Fitting a minibinder to Ycg4L

How can one small protein cover exposed aromatic rings while also satisfying the charges and backbone groups between them? That is the problem posed by this site on Ycg4L from Corynebacterium, where tryptophans lie among aspartates and arginines. Every structure and binding effect here is a computational estimate, presumably reasonable but never measured.

The target sequence: MQSITIRISDELKNLISDEAQEKGQTQSDYLRQLIETHAGQIGEEKFERESDQDVSLSVVERKTLTLGYQLLLASRGDLGDEYYDAKYFRNTVEALENGYAGEYPRIFAGVDEGLSYNECKLVWDILDMFRVIKSSVGDFGQSNWEQIGVVNAEYYGSFRGFDGNIDLESKMIGYVKYLVHTGRWEEQKKFLEEKRGNSHSEMLPTYRSMLAKFKPAWRKMISQADRFHLSTEEIRDVLMAAPGARLEEN

The starting binder, 68 residues long: SLEKIRELVKGSLSPDMYVFFVKKLRAAQGKPPPKTMTFAEVRKLGKENGFDLPEHPEPDAELDISAA

The predicted pose of the binder on its target:
């Protein structure tokens, strides 16, 4: 058995003593249990992320890889002039060689806090929900949105972007623009050009509520060999999950 | 129809859309879907049948086709 000695504030020592006494433990036993519990949580979190096949890169790793690909572009003459600044590069080398940590915020500027893999998957599911809805409604023929029986059905059945004032949703706006720019969900290109993807109101809770109705209906449709669209009833249930959606009177 | 499949899968990365593709294509061929496939295997199946699925970020990840 190994021991560790640390210095802590009198206030923290008193908190540990009080908690250990409340639990009927020695301070040593209490601390050992807390450390073992935390270590178990770290291991479980890593396993769950690997099991979900999530890949995570730190800001430093992302910056390093970005510079690597910029070097590859530059080696073939494909790097734009806006990326070249010899004085800036020399100053950055000096700061890194000497460990001037006060310079690190500017060195890593422009590398935003990203989206997790599961947050990206959520964006994919949201975009596909609206694609499937619109494709299904298109198969209903004339008066297609009217058949749904929801007031303003086309509004609720269309992707409305994310709120640029909420940090997570702002990053999701950027990801949608990236996806469309690189050839995915191109049906959203006109909307992004006209509205810039900003809903000006919080949307993620609304989309999560709609997805909770959509996913079971979508998977049922997938399992049925002859089906290629949702029913009017299934679409109605998805749209009604949005706050403010109302059934038409009549 | 095969044209509806093409319309829906174009430029999507969603796991459920890949499962949709496999199940609907296999049903149209009169063949049972496999229990699992990787994203790369689904894309290869698509290419062999005239569908242009995008490269998925995790080509070796497995999809549970039977889960739908």
């Amino acid at each position: 058995m190994q021991s560790i000695t640390i210095r802590i504030s009198d206030e923290l020592k008193n908190l540990i003593s009080d908690e250990a006494q409340e639990k009927g433990q020695t301070q040593s036993d209490y601390l050992r249990q807390l450390i073992e519990t935390h270590a178990g949580q770290i291991g479980e979190e890593k396993f769950e992320r690997e099991s979900d096949q999530d890949v995570s890169l730190s800001v430093v790793e992302r910056k390093t890889l970005t510079l690597g690909y910029q070097l590859l572009l530059a080696s073939r003459g494909d790097l734009g002039d806006e990326y070249y600044d010899a004085k800036y590069f020399r100053n950055t080398v000096e700061a890194l060689e000497n460990g001037y940590a006060g310079e690190y915020p500017r060195i890593f500027a422009g590398v935003d806090e990203g989206l997790s893999y599961n947050e990206c998957k959520l964006v994919w599911d949201i975009l596909d929900m609206f694609r499937v809805i619109k494709s299904s409604v298109g198969d209903f023929g004339q008066s297609n949105w009217e058949q749904i029986g929801v007031v303003n059905a086309e509004y609720y059945g269309s992707f409305r972007g994310f709120d640029g004032n909420i940090d997570l949703e702002s990053k999701m706006i950027g990801y949608v623009k990236y996806l469309v720019h690189t050839g995915r969900w191109e049906e959203q290109k006109k909307f992004l050009e006209e509205k810039r993807g900003n809903s000006h109101s919080e949307m993620l809770p609304t989309y999560r509520s709609m997805l909770a109705k959509f996913k079971p209906a979508w998977r049922k449709m997938i399992s049925q060999a002859d089906r290629f669209h949702l029913s009017t009833e299934e679409i109605r249930d998805v749209l009604m999950a949005a706050p403010g959606a109302r059934l038409e009177e009549n | 129809s095969l044209e509806k499949i093409r319309e829906l899968v174009k430029g999507s990365l969603s796991p459920d859309m890949y499962v949709f593709f496999v199940k609907k294509l296999r049903a149209a061929q009169g063949k049972p879907p496999p229990k699992t496939m990787t994203f790369a295997e689904v894309r290869k199946l698509g290419k062999e049948n005239g569908f242009d699925l995008p490269e998925h970020p995790e080509p070796d990840a497995e999809l549970d086709i039977s889960a739908a």

The binder meets the target with two helices, the loop connecting them, and parts of its tail. Mutations are always in the binder, and each mutant is compared with the parent, the best design so far. Residues numbered above 68 belong to the target; lower numbers belong to the binder unless marked otherwise.

Q: If the binder carried lysine 10 to leucine, leucine 13 to isoleucine and glutamate 55 to lysine, would binding get stronger?

A: No, it is predicted to weaken. In the connecting loop, position 10 keeps its backbone hydrogen bond to Arg131, while Ile13 holds Trp124 and Trp185 but loses Arg184. Position 55, in the tail, only grazes Arg184 either way. These small shifts identify no single cause.

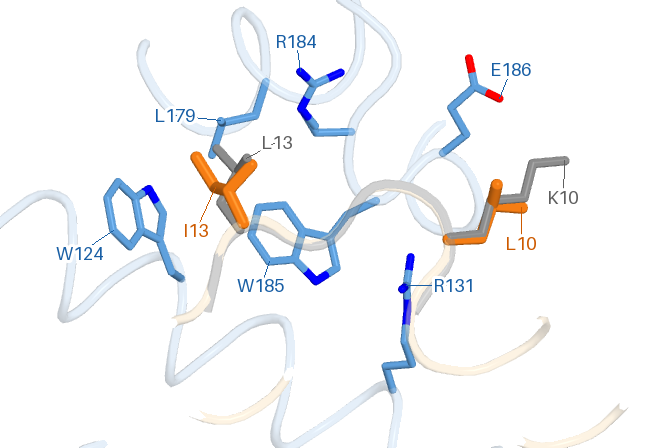
Leucine 13 to isoleucine and lysine 10 to leucine, with old side chains gray, new ones orange, and target residues including Trp124, Arg131 and Trp185 blue. The close-ups each come from a single predicted structure, whose polar contacts are dashed; some don't hold up in repeat predictions, and the text doesn't count them.

Q: Do valine 9 to threonine, leucine 13 to proline and lysine 23 to valine strengthen or weaken the complex?

A: They strengthen the modelled complex, and this mutant becomes the parent. Position 9 in the first helix still skims Arg131, and position 23 in the second still rests on Ile222. Pro13 keeps only Trp185 of leucine's partners, so added packing there is no explanation. Proline may stiffen the loop usefully, but its effect is not isolated.

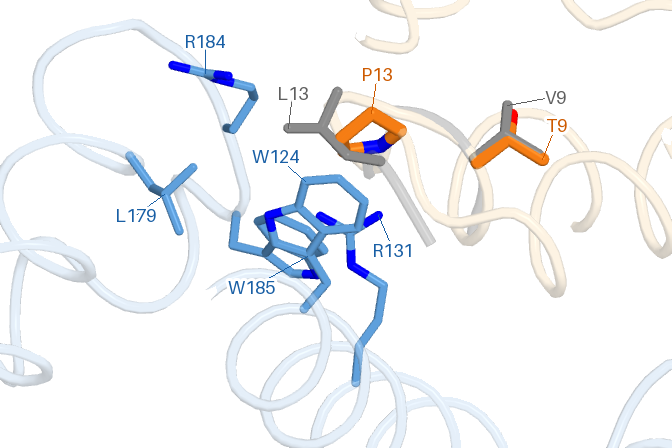
Leucine 13 to proline and valine 9 to threonine, with target Trp124, Arg131 and Trp185.

Q: Do lysine 4 to arginine, leucine 8 to tyrosine and threonine 9 to glutamate help or hurt?

A: They hurt predicted binding badly. All lie in the first helix. Arg4 preserves the salt bridge to Asp139, and Tyr8 adds Trp218 and Ser135 to leucine's contacts with Arg131 and Val132. Yet Gly11 loses its backbone hydrogen bond to Trp185, perhaps because extra bulk displaces the loop.

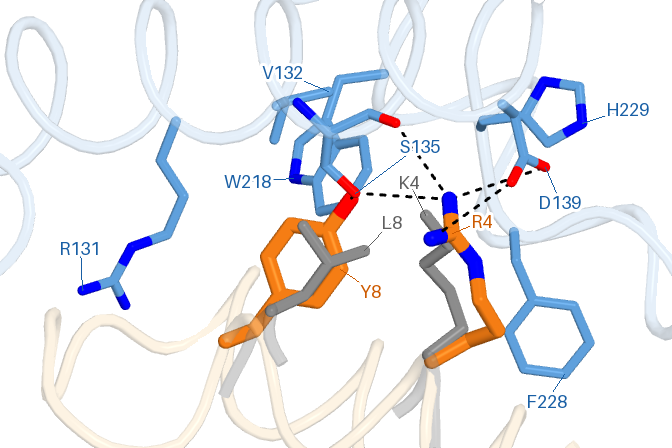
Leucine 8 to tyrosine and lysine 4 to arginine, with target Val132, Ser135, Asp139 and Trp218.

Q: What follows from leucine 8 to phenylalanine, serine 14 to glutamate and glutamate 58 to isoleucine?

A: Greatly reduced binding is predicted. Phe8 reaches Trp218 but stops packing against Arg131, and the tail's position 58 loses its hydrogen bond to Tyr117. In the loop, Ser14 hydrogen bonds to Asp128; Glu14 instead puts negative charge beside Asp125 and Asp128, which may outweigh its new salt bridges to Lys121 and Lys215.

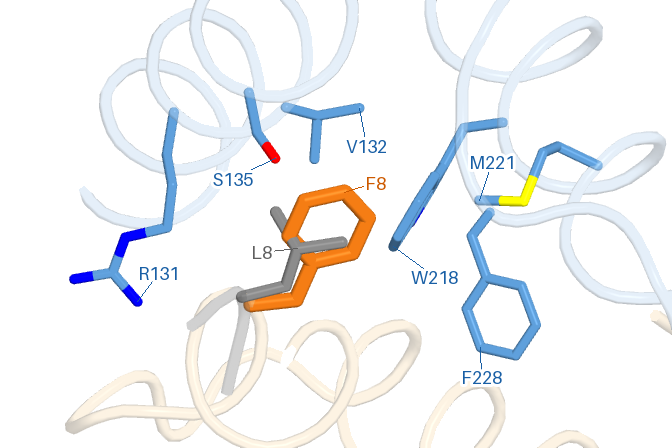
Leucine 8 to phenylalanine, with target Arg131, Val132, Ser135 and Trp218.

Q: Do lysine 10 to tyrosine, serine 12 to aspartate and methionine 17 to leucine strengthen binding?

A: No, computed binding gets much weaker. Tyr10 retains the backbone bond to Arg131, and Leu17, in the second helix, meets Asp128 and Trp218 as methionine does. Loop position 12 trades its hydrogen bond to Asp128 and contact with Trp185 for Arg184. Repulsion between the aspartates plausibly contributes.

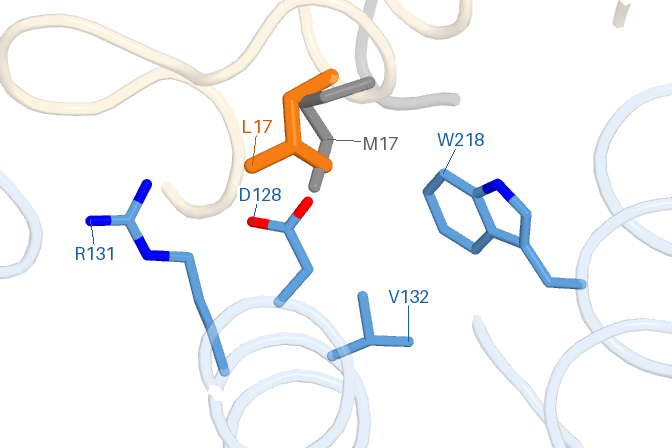
Methionine 17 to leucine, with target Asp128, Val132 and Trp218.

Q: Is a mutant with glutamate 7 to tryptophan, serine 14 to phenylalanine and histidine 56 to tryptophan a better binder than the parent?

A: No, it is expected to be far poorer. Trp7, in the first helix, exchanges a hydrogen bond to Ser135 for contact with Glu187. Phe14 lies against Asp125 and Asp128 with no hydroxyl to offer, and Trp56 in the tail finds the target's Gln53. Rings seem poor replacements for these hydrogen bonds.

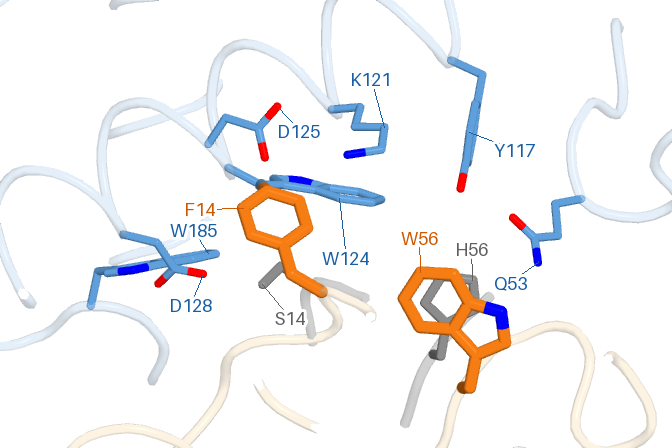
Serine 14 to phenylalanine and histidine 56 to tryptophan, with target Gln53, Asp125 and Asp128.

Q: With lysine 4 to asparagine, leucine 8 to tryptophan and glycine 11 to tyrosine, would binding get stronger?

A: No, it is predicted to weaken sharply. The mutant cannot be placed reliably, so its contacts are unknown. It removes the charge paired with Asp139 and enlarges the residues beside Val132 and Trp185; any of these changes could matter.

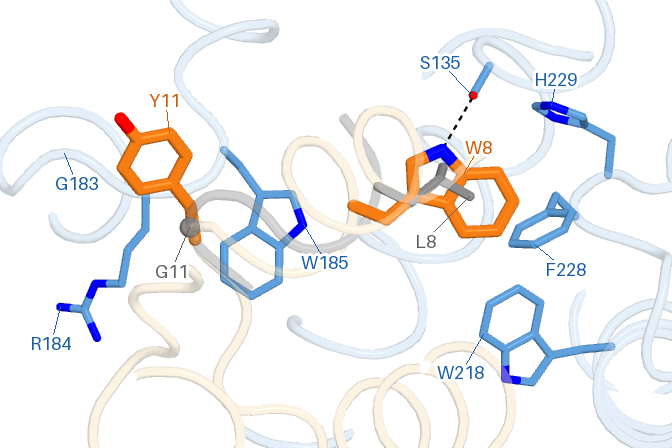
Leucine 8 to tryptophan and glycine 11 to tyrosine, with target Ser135, Trp185 and Trp218.

Q: Do glycine 11 to arginine, valine 23 to leucine and histidine 56 to tryptophan strengthen or weaken the complex?

A: They greatly weaken the modelled complex. Arg11 bonds to the backbone of Thr182 and Gly183, but forfeits glycine's bond to Trp185 and brings positive charge near Arg184. Leu23 stays on Ile222, and Trp56 finds no lasting partner. The loop may need glycine's small size and backbone freedom.

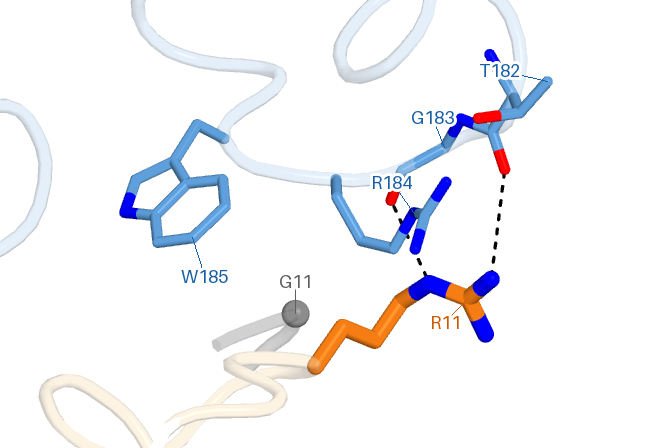
Glycine 11 to arginine, with target Thr182, Gly183, Arg184 and Trp185.

Q: Does methionine 17 to isoleucine help or hurt?

A: It hurts predicted binding. Ile17 still touches Asp128 and Trp218, but Leu8 lets go of Arg131 and Gly11 of Trp185. Flexible, unbranched methionine probably fits here in a way that a branched side chain cannot without moving its neighbours.

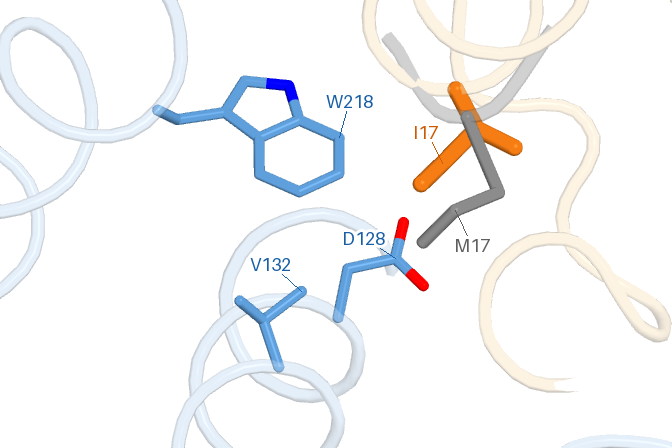
Methionine 17 to isoleucine, with target Asp128, Val132 and Trp218.

Q: What does lysine 24 to methionine mean for binding?

A: Reduced binding is expected. From the second helix, Lys24 donates hydrogen bonds to the backbone of Met221, Ile222, Gln224 and Arg227, where a target helix ends. Methionine keeps the packing against Ile222 and Phe228 but makes none of those bonds. The ammonium group apparently matters because it satisfies exposed carbonyls.

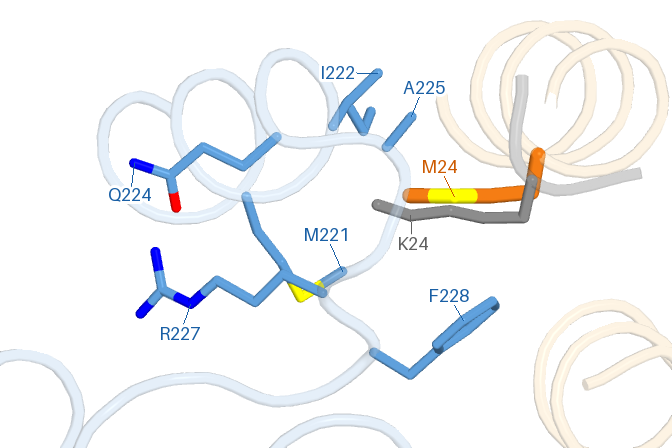
Lysine 24 to methionine, with target Met221, Ile222, Gln224 and Arg227.

Q: Do serine 14 to threonine, lysine 24 to leucine and alanine 68 to valine strengthen binding?

A: No, computed binding gets much weaker. Thr14 preserves serine's contacts, and Val68, at the chain's end, adds Ser223. Leu24 loses lysine's hydrogen bonds and its contact with Ile222, while the first helix also sheds contacts. This fits a need for lysine, though the mutations are not separated.

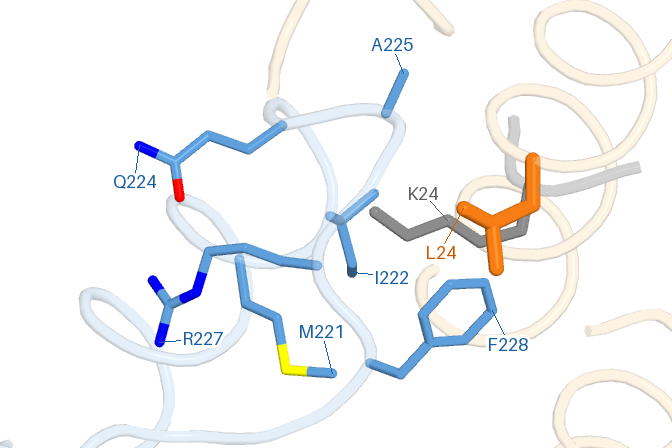
Lysine 24 to leucine, with target Ile222, Ala225 and Phe228.

Q: Do leucine 8 to tryptophan, phenylalanine 20 to methionine and histidine 56 to lysine make a better binder than the parent?

A: No, a far poorer one is predicted. Trp8 spreads to Trp218, Met221, Phe228 and His229 but no longer packs against Arg131. In the second helix, Met20 keeps Trp218 and Ile222 but loses Met221, while Lys56 remains peripheral. Touching more of the target need not mean fitting it better.

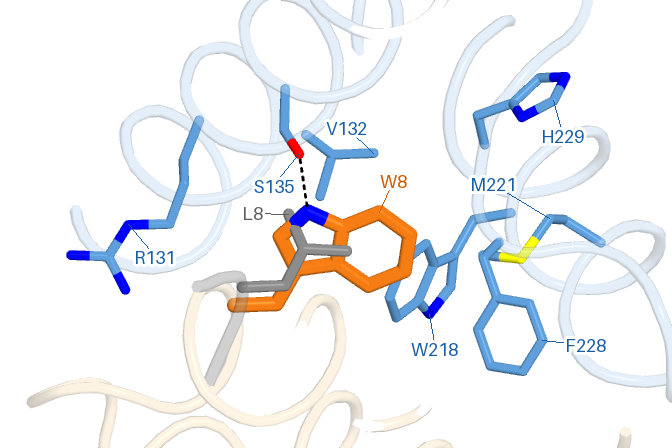
Leucine 8 to tryptophan, with target Val132, Trp218, Met221 and Phe228.

Q: If the binder carried phenylalanine 20 to glutamate, lysine 24 to tyrosine and alanine 67 to glycine, would it bind more strongly?

A: No, much weaker binding is expected. No trustworthy arrangement emerges, so we can only reason from the parent. There, the tail's Ala67 hardly meets the target, whereas Phe20 covers Trp218, Met221 and Ile222. A carboxylate on that nonpolar patch is probably costly, as is losing Lys24.

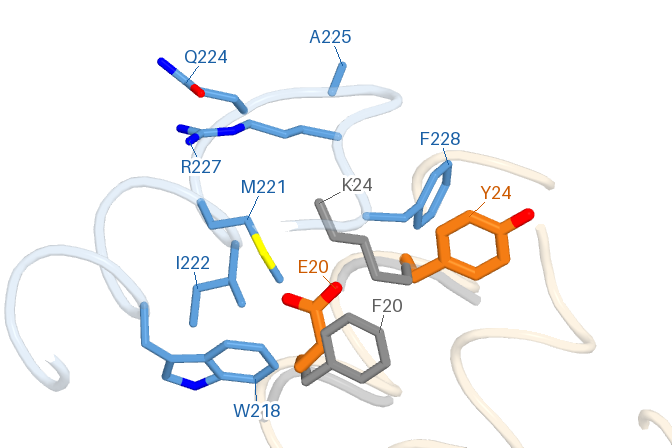
Lysine 24 to tyrosine and phenylalanine 20 to glutamate, with target Trp218, Met221 and Ile222.

Q: Do leucine 8 to glutamate, serine 12 to asparagine and histidine 56 to valine strengthen or weaken the complex?

A: They weaken the modelled complex severely. Glu8 hydrogen bonds to Ser135 but abandons Arg131 and Val132. Asn12 keeps serine's partners, and Val56 has no stable contact. Losing leucine's nonpolar packing is a likely contributor.

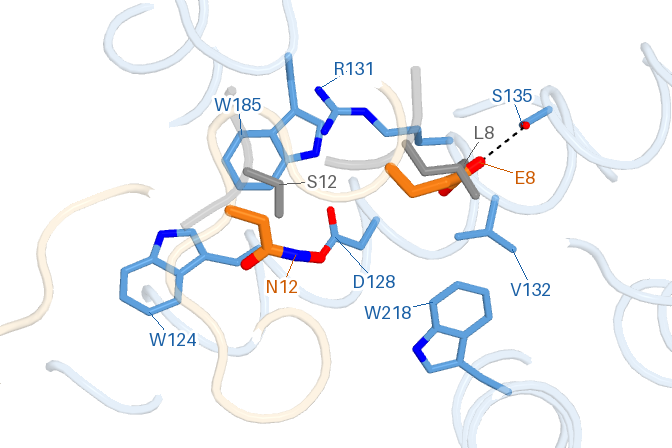
Leucine 8 to glutamate and serine 12 to asparagine, with target Asp128, Val132, Ser135 and Trp185.

Q: Do proline 13 to valine, proline 32 to lysine and alanine 67 to glutamate help or hurt?

A: They hurt predicted binding. Val13 touches Trp124 as well as Trp185, while neither Lys32 nor Glu67, both in loops, holds the target. The contacts explain little; removing the prolines may loosen the binder.

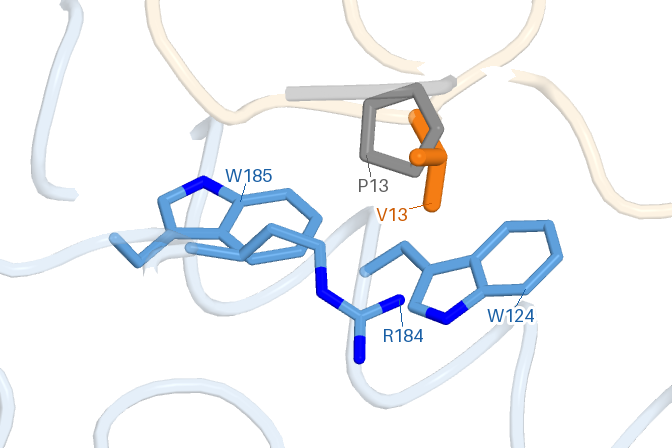
Proline 13 to valine, with target Trp124, Arg184 and Trp185.

Q: What follows from phenylalanine 20 to leucine, lysine 24 to proline and alanine 67 to serine?

A: Greatly reduced binding is computed. The placement is too uncertain to read contacts from. Leucine offers less surface to the patch around Trp218, and proline both removes lysine's hydrogen bond donor and is likely to distort the second helix.

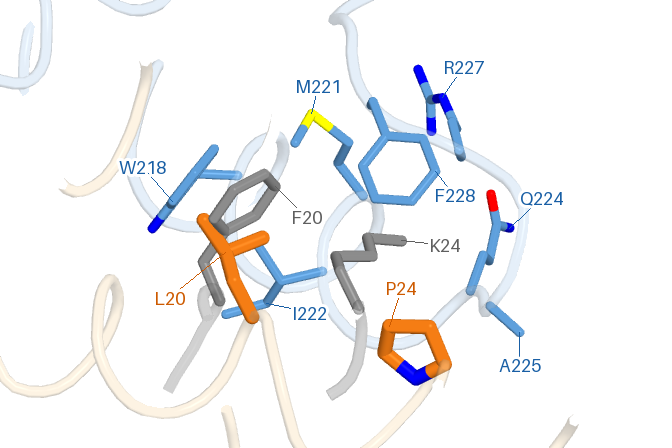
Lysine 24 to proline and phenylalanine 20 to leucine, with target Trp218, Ile222 and Phe228.

Q: Does serine 12 to arginine strengthen binding?

A: No, predicted binding gets weaker. Serine's hydrogen bond to Asp128 and contact with Trp185 disappear. Arginine might seem a natural partner for Asp128, yet it settles against the like-charged Arg184, making a backbone hydrogen bond, while Gly11 and Pro13 lose Trp185. The spot seems to suit a small, neutral donor.

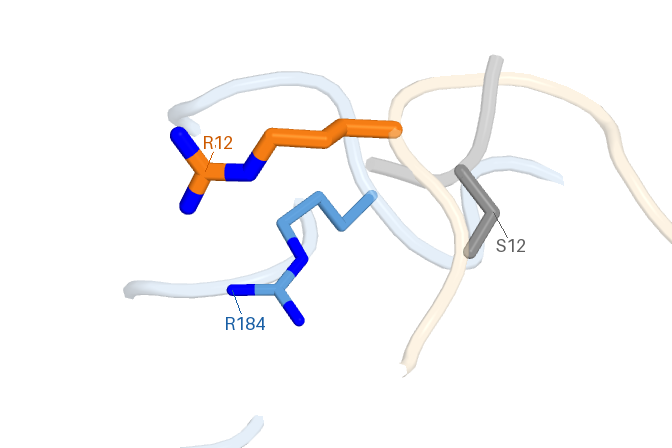
Serine 12 to arginine beside target Arg184, with the old binder laid onto the new pose.

Q: Is the serine 66 to proline mutant a better binder than the parent?

A: Yes, it is predicted to be better, and the mutation is kept. Ser66, in a loop of the tail, has no steady partner, whereas Pro66 nestles against the target's Phe47 and Ser223. Its ring probably supplies nonpolar surface while restraining the tail.

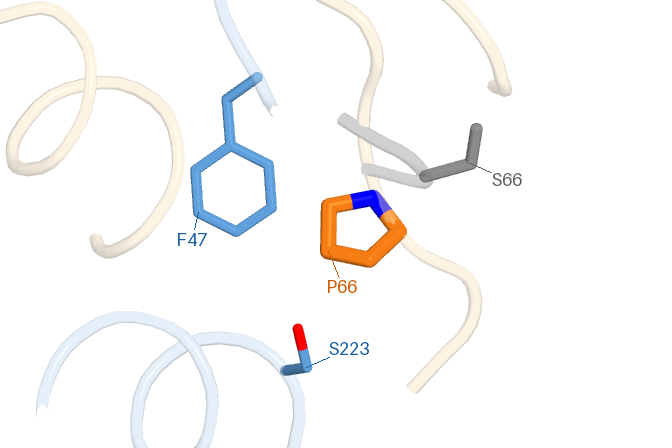
Serine 66 to proline, with target Phe47 and Ser223.

This mutant is the best design overall, with a confidently modelled interface and far better predicted binding than the start. It carries valine 9 to threonine, leucine 13 to proline, lysine 23 to valine and serine 66 to proline.

Its sequence: SLEKIRELTKGSPSPDMYVFFVVKLRAAQGKPPPKTMTFAEVRKLGKENGFDLPEHPEPDAELDIPAA

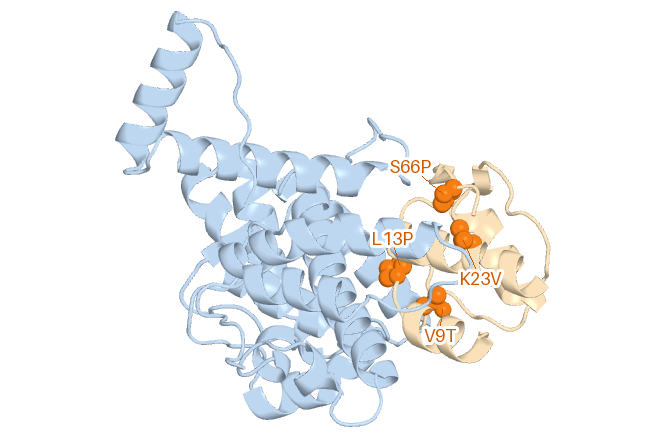
The whole final complex, with the target pale blue, the binder pale orange, and side chains that differ from the start as orange spheres.

So what does Ycg4L want? In the first helix, the predictions favor a positive charge at position 4 facing Asp139, and leucine at 8 against Arg131 and Val132. In the second, they favor flexible Met17 and aromatic Phe20 around Trp218, with Lys24 bonding to the target's backbone. Between the helices they favor a compact loop: Gly11 and Pro13 against Trp185, and small hydroxyl side chains at 12 and 14 for Asp128. In the tail, they favor Pro66 on the target's Phe47, beside a strand whose Glu62 and Asp64 form salt bridges with the target's Arg49.

The evidence is cleanest at positions 12, 17, 24 and 66, each mutated alone. Elsewhere it rests on combined mutations or modelled contacts. With that caution, the predictions argue against aromatic or acidic residues at 8, bulk or charge at 11, 12 and 14, branching at 17, and giving up the ring at 20 or the ammonium group at 24.